# Side-chain changes in a minibinder for a DUF3090 protein

The target is a DUF3090 family protein from Chloroflexota.

Target sequence: MNNYYVRNIENIECVSIGSPGNRTFFLSLTNFNKVQEETRNESKIKIWLEKEQLVSLYLLLKSPEETQDKIEDNFIENFGVFNLEVKGTDFSLDSDSKTCKLIFLSEEINEENILIKIYIYLDKLQAENLGDKIIKVCESGRKKCPLCHLPKNLDGTCDGSPCFKKNGHINLN

Starting binder sequence: QSIFRFRFRRGGFYLFDENGNLIFSGPMKPVDDEEIDEIYEELKEKMPESEAEKFIDFLRKYRKVYDSIQ

This is the structural model for those sequences.
């Protein structure tokens, strides 16, 4: 199993490809492990995940379980610029007061049975922002309200507002 | 110590203790209230009630979010 460590990451994106009902998703990490004088490098990781995995990851990022032990960064001397494309199979998240350590167990996309473990160190703001990006991308294929045609949110609102069509008529939903 | 370790494989949630023993596995899909009650009763035999409640809360939140993005 090959271990890769990611720190000082600049860009984290969640990307969907395809049409509603047939979307595929990946996390895109770029421009990481920069040394002090670098402004940019060619580092890149794609982690393919299913929607079900992304919902679980969102929940972990939103409410991370804090560990009693401080998260240690033991790869300070082993910086590397690398490019990976993997299919994520397992993940977990540990956090302390400053750091979220996100761990993916994965397989290389083009060579079956090559196991890759990726350790991603995020600060709390980065973890929260990643969670927000994930759910926004997942919600973009949401079912629409039959009355007002706006996307339905988790709280029952129509795209953040009470359904304006309900106020004037019999509630059909 | 947390025993709350998620693993996500082909169609499943996996919960492991700190020693790597499998405590629970189930489909990576929302579970209804009857299933949640059954899972809770099973977990109470294997872990402290407070830890079982945390996992049940996770399953309820997962269902809510998953259903909202269909």
């Amino acid at each position: 199993m090959n271990n890769y460590y990611v720190r000082n990451i600049e860009n984290i994106e969640c990307v969907s490809i395809g049409s509603p009902g047939n979307r595929t998703f990946f996390l895109s990490l770029t421009n990481f492990n920069k040394v002090q004088e670098e402004t940019r490098n060619e580092s890149k990781i794609k982690i393919w995940l299913e929607k079900e995995q992304l919902v679980s990851l969102y929940l972990l990022l939103k409410s991370p379980e804090e560990t009693q032990d401080k998260i240690e960064d033991n790869f300070i001397e082993n910086f590397g610029v690398f490019n990976l494309e993997v299919k994520g199979t397992d993940f977990s998240l540990d956090s302390d007061s400053k750091t979220c350590k996100l761990i993916f167990l994965s397989e290389e996309i083009n060579e079956e049975n090559i196991l890759i473990k990726i350790y991603i160190y995020l600060d709390k703001l980065q973890a929260e922002n990643l969670g927000d990006k994930i759910i926004k991308v997942c919600e973009s294929g949401r079912k629409k309200c039959p009355l007002c045609h706006l996307p339905k949110n988790l709280d029952g609102t129509c795209d953040g507002s009470p359904c304006f069509k309900k106020n004037g008529h019999i509630n059909l939903n | 110590q947390s025993i709350f370790r998620f693993r996500f494989r082909r169609g499943g949630f996996y919960l492991f203790d700190e020693n790597g023993n499998l405590i629970f596995s189930g489909p990576m899909k929302p579970v209804d209230d009857e299933e949640i009650d059954e899972i809770y009763e099973e977990l109470k035999e294997k872990m402290p009630e407070s830890e079982a409640e945390k996992f049940i809360d996770f399953l309820r939140k997962y269902r809510k979010v998953y259903d909202s993005i269909q």

All structures and binding outcomes described here are computed, not measured.

## S68I/I69K

With S68I/I69K in place, predicted binding falls sharply. In the starting binder, S68 on the second helix rests against target L154, and I69, just beyond that helix, meets target K51, C138 and E139. The variant cannot be placed reliably on the target, so its contacts are unknown. A lysine near target K51 may be unfavorable, but neither change is tested alone. The starting design remains the parent sequence, the one on which the next variant is built.

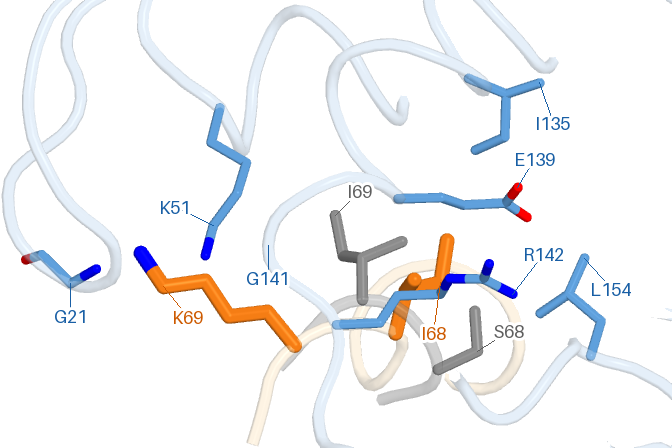
S68I/I69K laid onto the starting pose near target K51, E139 and L154, with old side chains gray, new ones orange and target residues blue. Only one of the repeated predictions is pictured each time, with dashes for its possible hydrogen bonds; the description keeps to bonds found in a majority of the models.

## K54H/Y62N

With the parent sequence as the baseline, K54H/Y62N lowers predicted affinity. Both positions lie on the binder's second helix. H54 loses the salt bridge to target E65. Y62 covers target V55, S56 and L59 and hydrogen-bonds to the backbone of E52, whereas N62 hydrogen-bonds to S56 and otherwise reaches only L59. A small amide is probably a poor substitute for a ring on this partly nonpolar surface, though the lost salt bridge may contribute. Neither change is kept.

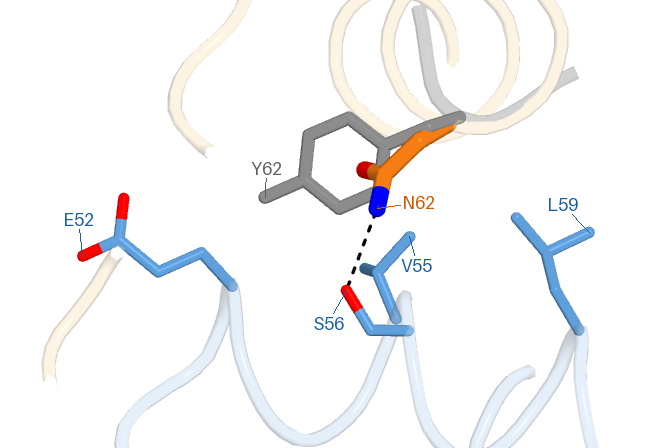
Y62N beside target E52, V55, S56 and L59.

## Y62F

The Y62F variant is predicted to bind the target better. Removing the hydroxyl eliminates the hydrogen bond to the target's E52 backbone, but the ring still lies against E52, V55 and L59. The ring therefore seems to be the useful part, and the hydrogen bond may not repay the cost of taking a hydroxyl out of water. F62 enters the parent sequence.

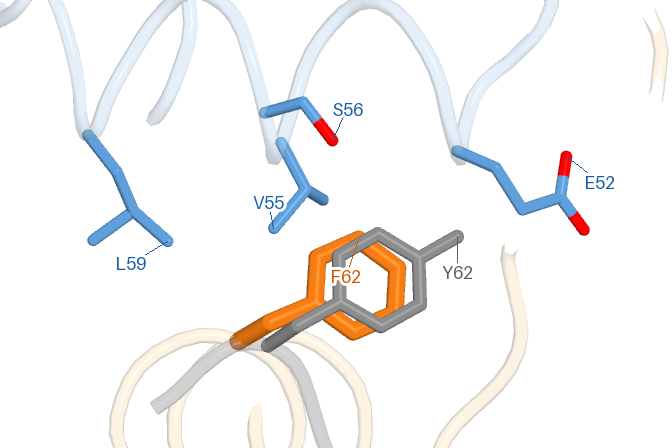
Y62F with target E52, V55, S56 and L59.

## V65I/Y66M

Judged against the parent sequence, the V65I/Y66M variant's predicted hold on the target is firmer. On the second helix, V65 touches target V55 and Y58, and the larger isoleucine also reaches L59, I135 and L154. M66 gives up tyrosine's hydrogen bond to target E52 but lies along K51, E52 and V55. Nearby, binder D67 and S68 gain backbone hydrogen bonds with target K143, while binder K54 loses its salt bridge. Fuller nonpolar packing plausibly explains the gain, although the credit cannot be divided. Both changes are carried forward.

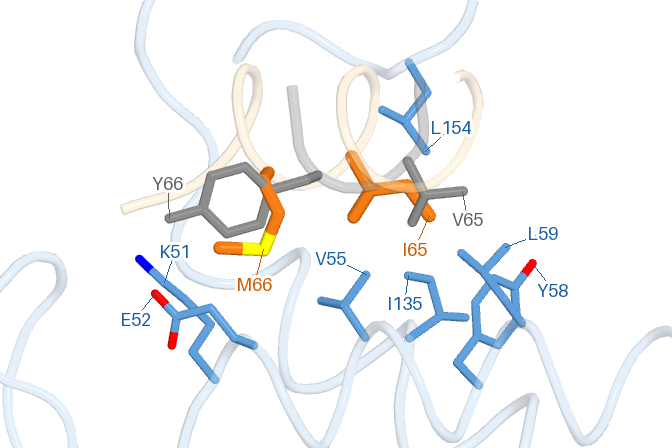
V65I/Y66M among target K51, E52, V55, Y58, L59, I135 and L154.

## K54S/K64L

For K54S/K64L, the prediction is no real difference in affinity. Binder K54 now only grazes target E65, so serine has little to lose. Farther along the helix, L64 makes fuller contact with target L154 than lysine does, without evident benefit. The parent sequence stands.

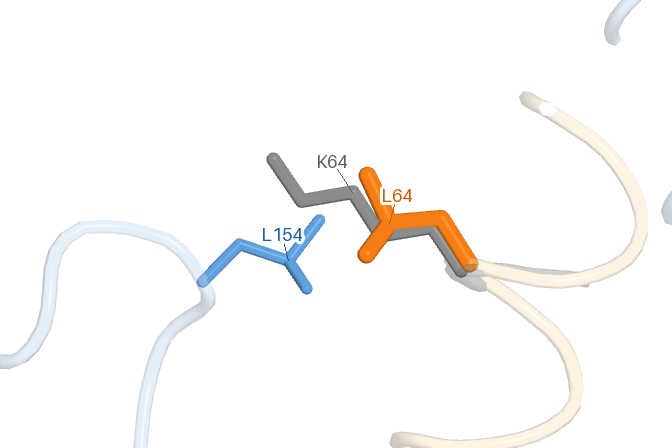
K64L next to target L154.

## R9Y/M66A

Once R9Y/M66A is introduced, the modelled interaction weakens. On the binder's first strand, R9 leans on target D90, whereas tyrosine only brushes T89. Alanine at 66 retains a faint contact with target K51 and loses E52 and V55, and binder F62 loses touch with L59. Removing methionine's nonpolar bulk is a likely cause, but R9Y may share the blame. Both changes are dropped.

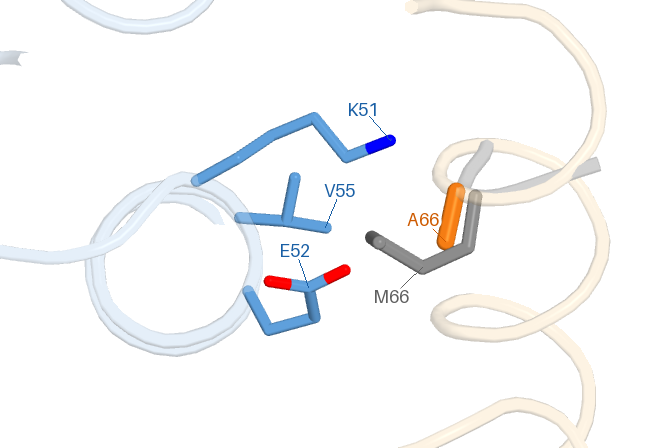
M66A opposite target K51, E52 and V55.

## S2T/R9K

With S2T/R9K in place, predicted binding stays level. Binder S2, in the N-terminal loop, has a marginal contact with target E65 that threonine does not maintain. K9 keeps the positive charge and the contact with target D90, adding a backbone hydrogen bond there. These conservative changes are not retained.

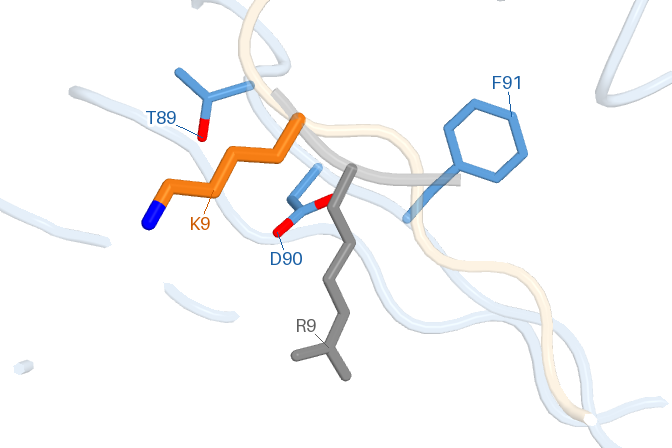
R9K alongside target T89, D90 and F91.

## Q1N

Relative to the parent sequence, Q1N keeps predicted affinity at baseline. The binder's terminal glutamine rests on target Q68, while the shorter asparagine only skims E66 and Q68. This contact between loops appears to contribute little, and Q1 stays.

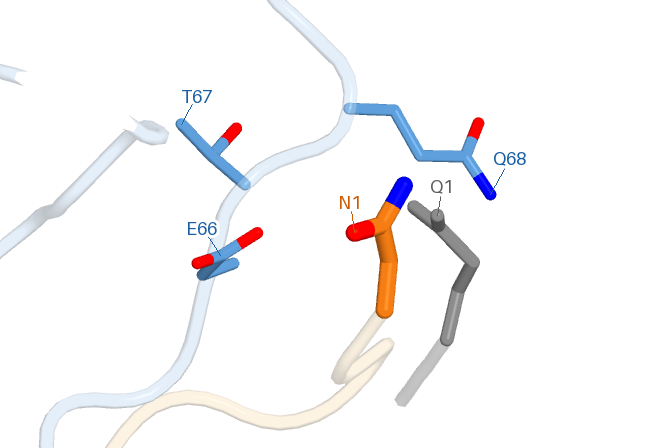
Q1N near target E66, T67 and Q68.

## R9Q

The R9Q variant is expected to bind about as well as the parent sequence. Glutamine lies against target D90 as arginine does, which suggests that a positive charge is unnecessary here despite the acidic neighbor. Binder I65 also loses contact with target L154, at no apparent cost. R9 is retained.

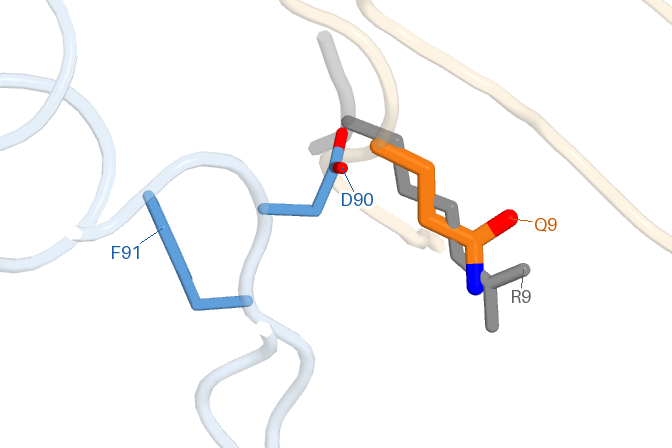
R9Q beside target D90 and F91.

## K54Y/I69R

Judged against the parent sequence, the K54Y/I69R variant's predicted hold is far looser. Y54 gains contact with target E65 and a hydrogen bond to the S63 backbone. R69 trades isoleucine's packing against target K51 and C138 for hydrogen bonds involving K51, E139 and G141, but brings its charge close to K143. Binder D67 and S68 lose their backbone bonds to that lysine. Repulsion and lost packing may outweigh the new bonds, though Y54 cannot be cleared. Neither change is kept.

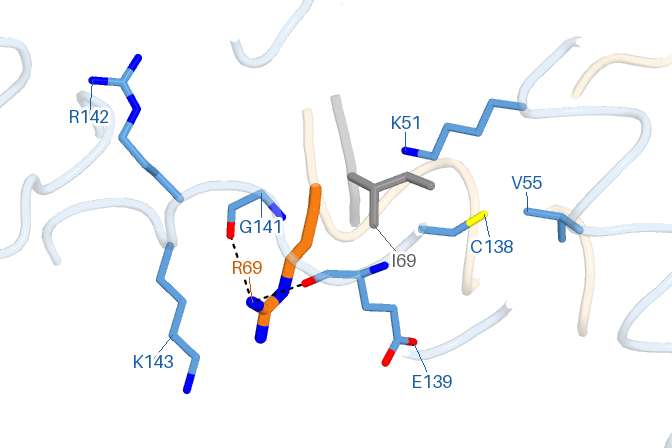
I69R among target K51, C138, E139, G141 and K143.

## F58M

For F58M, the prediction is a loss in affinity. On the second helix, F58 spans target S56 and L59, while methionine reaches only L59. A broad, rigid ring seems to cover this face of the target helix better than a flexible chain does. F58 stays.

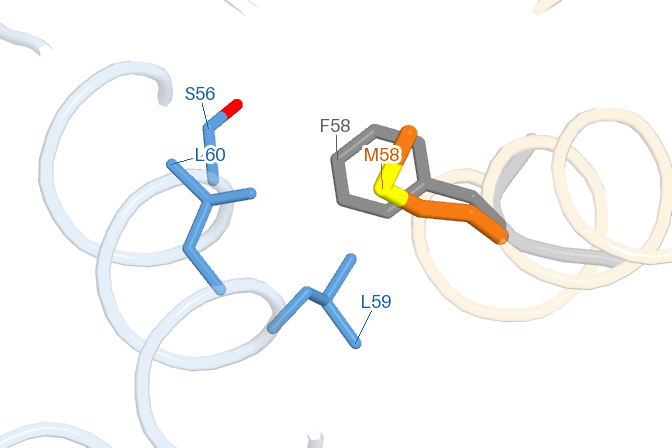
F58M facing target S56, L59 and L60.

## M28H/I69D

Once M28H/I69D is introduced, the modelled interaction weakens. In a binder loop, H28 preserves methionine's contacts with target E52 and Q53 and adds hydrogen bonds to S56 and the E52 backbone. D69 forms salt bridges with target R23 and K51 but leaves C138. Meanwhile, binder F62, I65 and D67 lose their contacts with target L59, L154 and K143, respectively.

Every charged replacement at 69, positive or negative, accompanies a predicted loss. This suggests a preference for nonpolar packing there, although each comes with a second change. The parent sequence is unchanged.

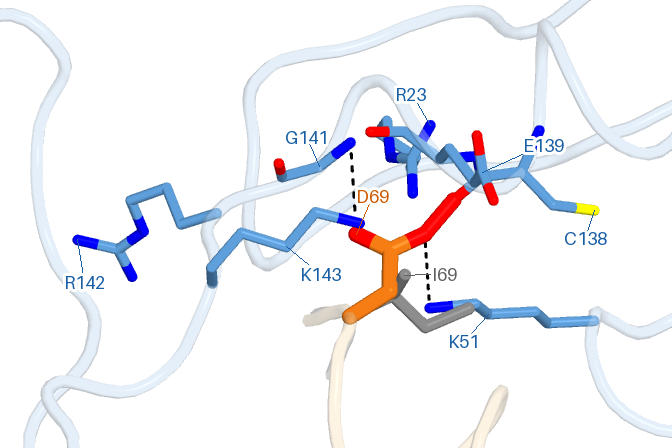
I69D near target R23, K51, C138 and E139.

## R9L

With R9L in place, predicted binding stays level. Leucine also rests against target D90, and binder R10 gains a salt bridge with target E107 without a net benefit. Position 9 appears to accept charged, polar and aliphatic side chains alike. The change is not adopted.

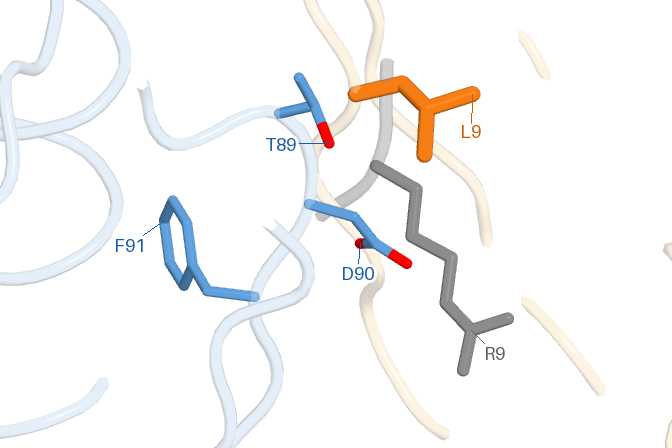
R9L with target T89, D90 and F91.

## F4I/F8V

With the parent sequence as the baseline, F4I/F8V raises predicted affinity. Binder position 4, in the N-terminal loop, has no lasting target contact before or after. On the first strand, V8 gives up phenylalanine's contacts with target S56 and L60 but keeps both packing and backbone hydrogen bonding with F91. The salt bridge from binder R10 to target E107 appears again, as it does with R9L.

The contacts do not readily explain the gain. Valine's preference for β-strands may steady the pairing with the target, but F4I could also contribute. Both changes join the parent sequence.

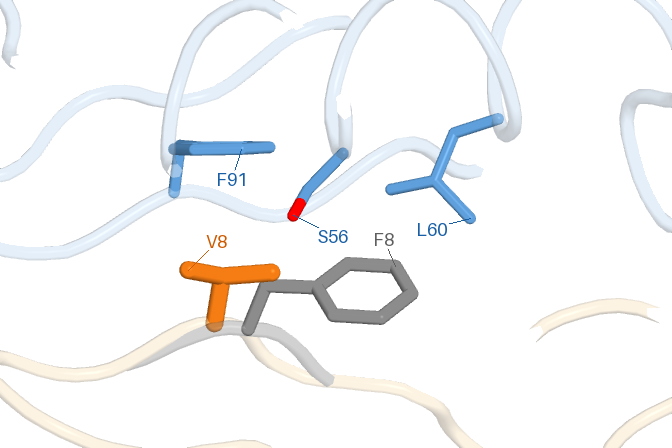
F8V beside target S56, L60 and F91.

## S68R

The S68R variant is predicted to bind about equally well. Arginine keeps the backbone hydrogen bond to target K143 and adds contact with L154. As with L64, extra contact at L154 brings no clear reward, and S68 stays.

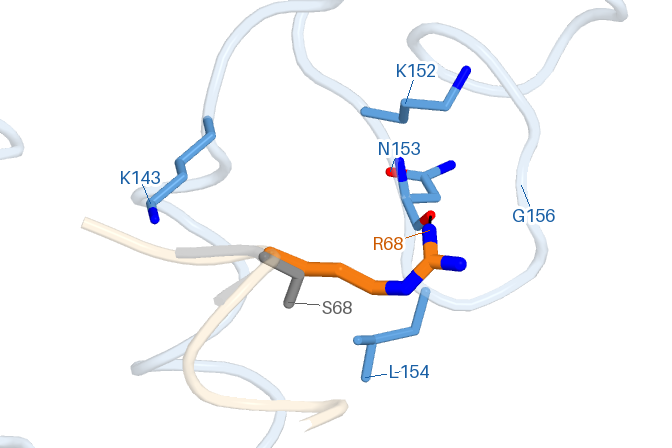
S68R near target K143 and L154.

## F62L/D67E

Judged against the parent sequence, the F62L/D67E variant's predicted hold is much looser. L62 keeps the contact with target V55 but loses E52. E67 keeps the backbone hydrogen bond to target K143 but loses L154, and the salt bridge from binder R10 to target E107 disappears. Together with the Y62N and Y62F variants, this points to a need for a ring at 62, though D67E may contribute. Neither change is kept.

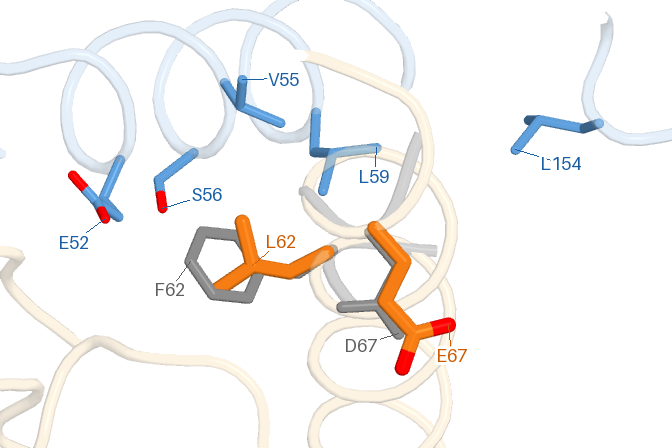
F62L/D67E with target E52, V55, S56, L59 and L154.

## The resulting design

The best design carries F4I/F8V/Y62F/V65I/Y66M. It is predicted to bind far better than the starting binder, and its interface is modelled with confidence.

Final binder sequence: QSIIRFRVRRGGFYLFDENGNLIFSGPMKPVDDEEIDEIYEELKEKMPESEAEKFIDFLRKFRKIMDSIQ

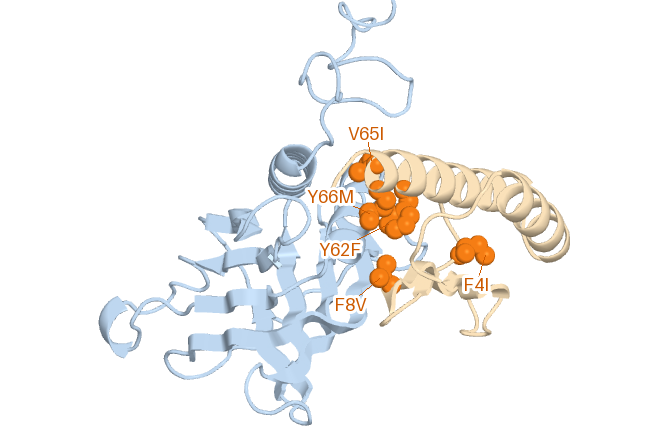
The final complex, with the target pale blue, the binder pale orange and side chains that differ from the start shown as orange spheres.

## What the target wants from a binder

The predictions favor nonpolar coverage of the target helix running from K51 to L60. The binder's second helix supplies it, preferably with phenylalanine at 58 and 62, isoleucine at 65 and methionine at 66. Just beyond, I69 lies against target K51 and C138, while backbone hydrogen bonds from the binder's C-terminal residues reach target G21, G141 and K143.

The binder's first strand provides another anchor by pairing with target T89 to F91, where valine is favored at 8 in combination with I4. Binder positions 1, 2, 9, 54, 64 and 68 accept at least some substitutions with little predicted effect.

The predictions argue against replacing the rings at 58 and 62 with nonaromatic side chains and, less certainly, against shortening 66 or placing a charge at 69. At this site, added hydrogen bonds and salt bridges do not appear to make up for lost nonpolar fit.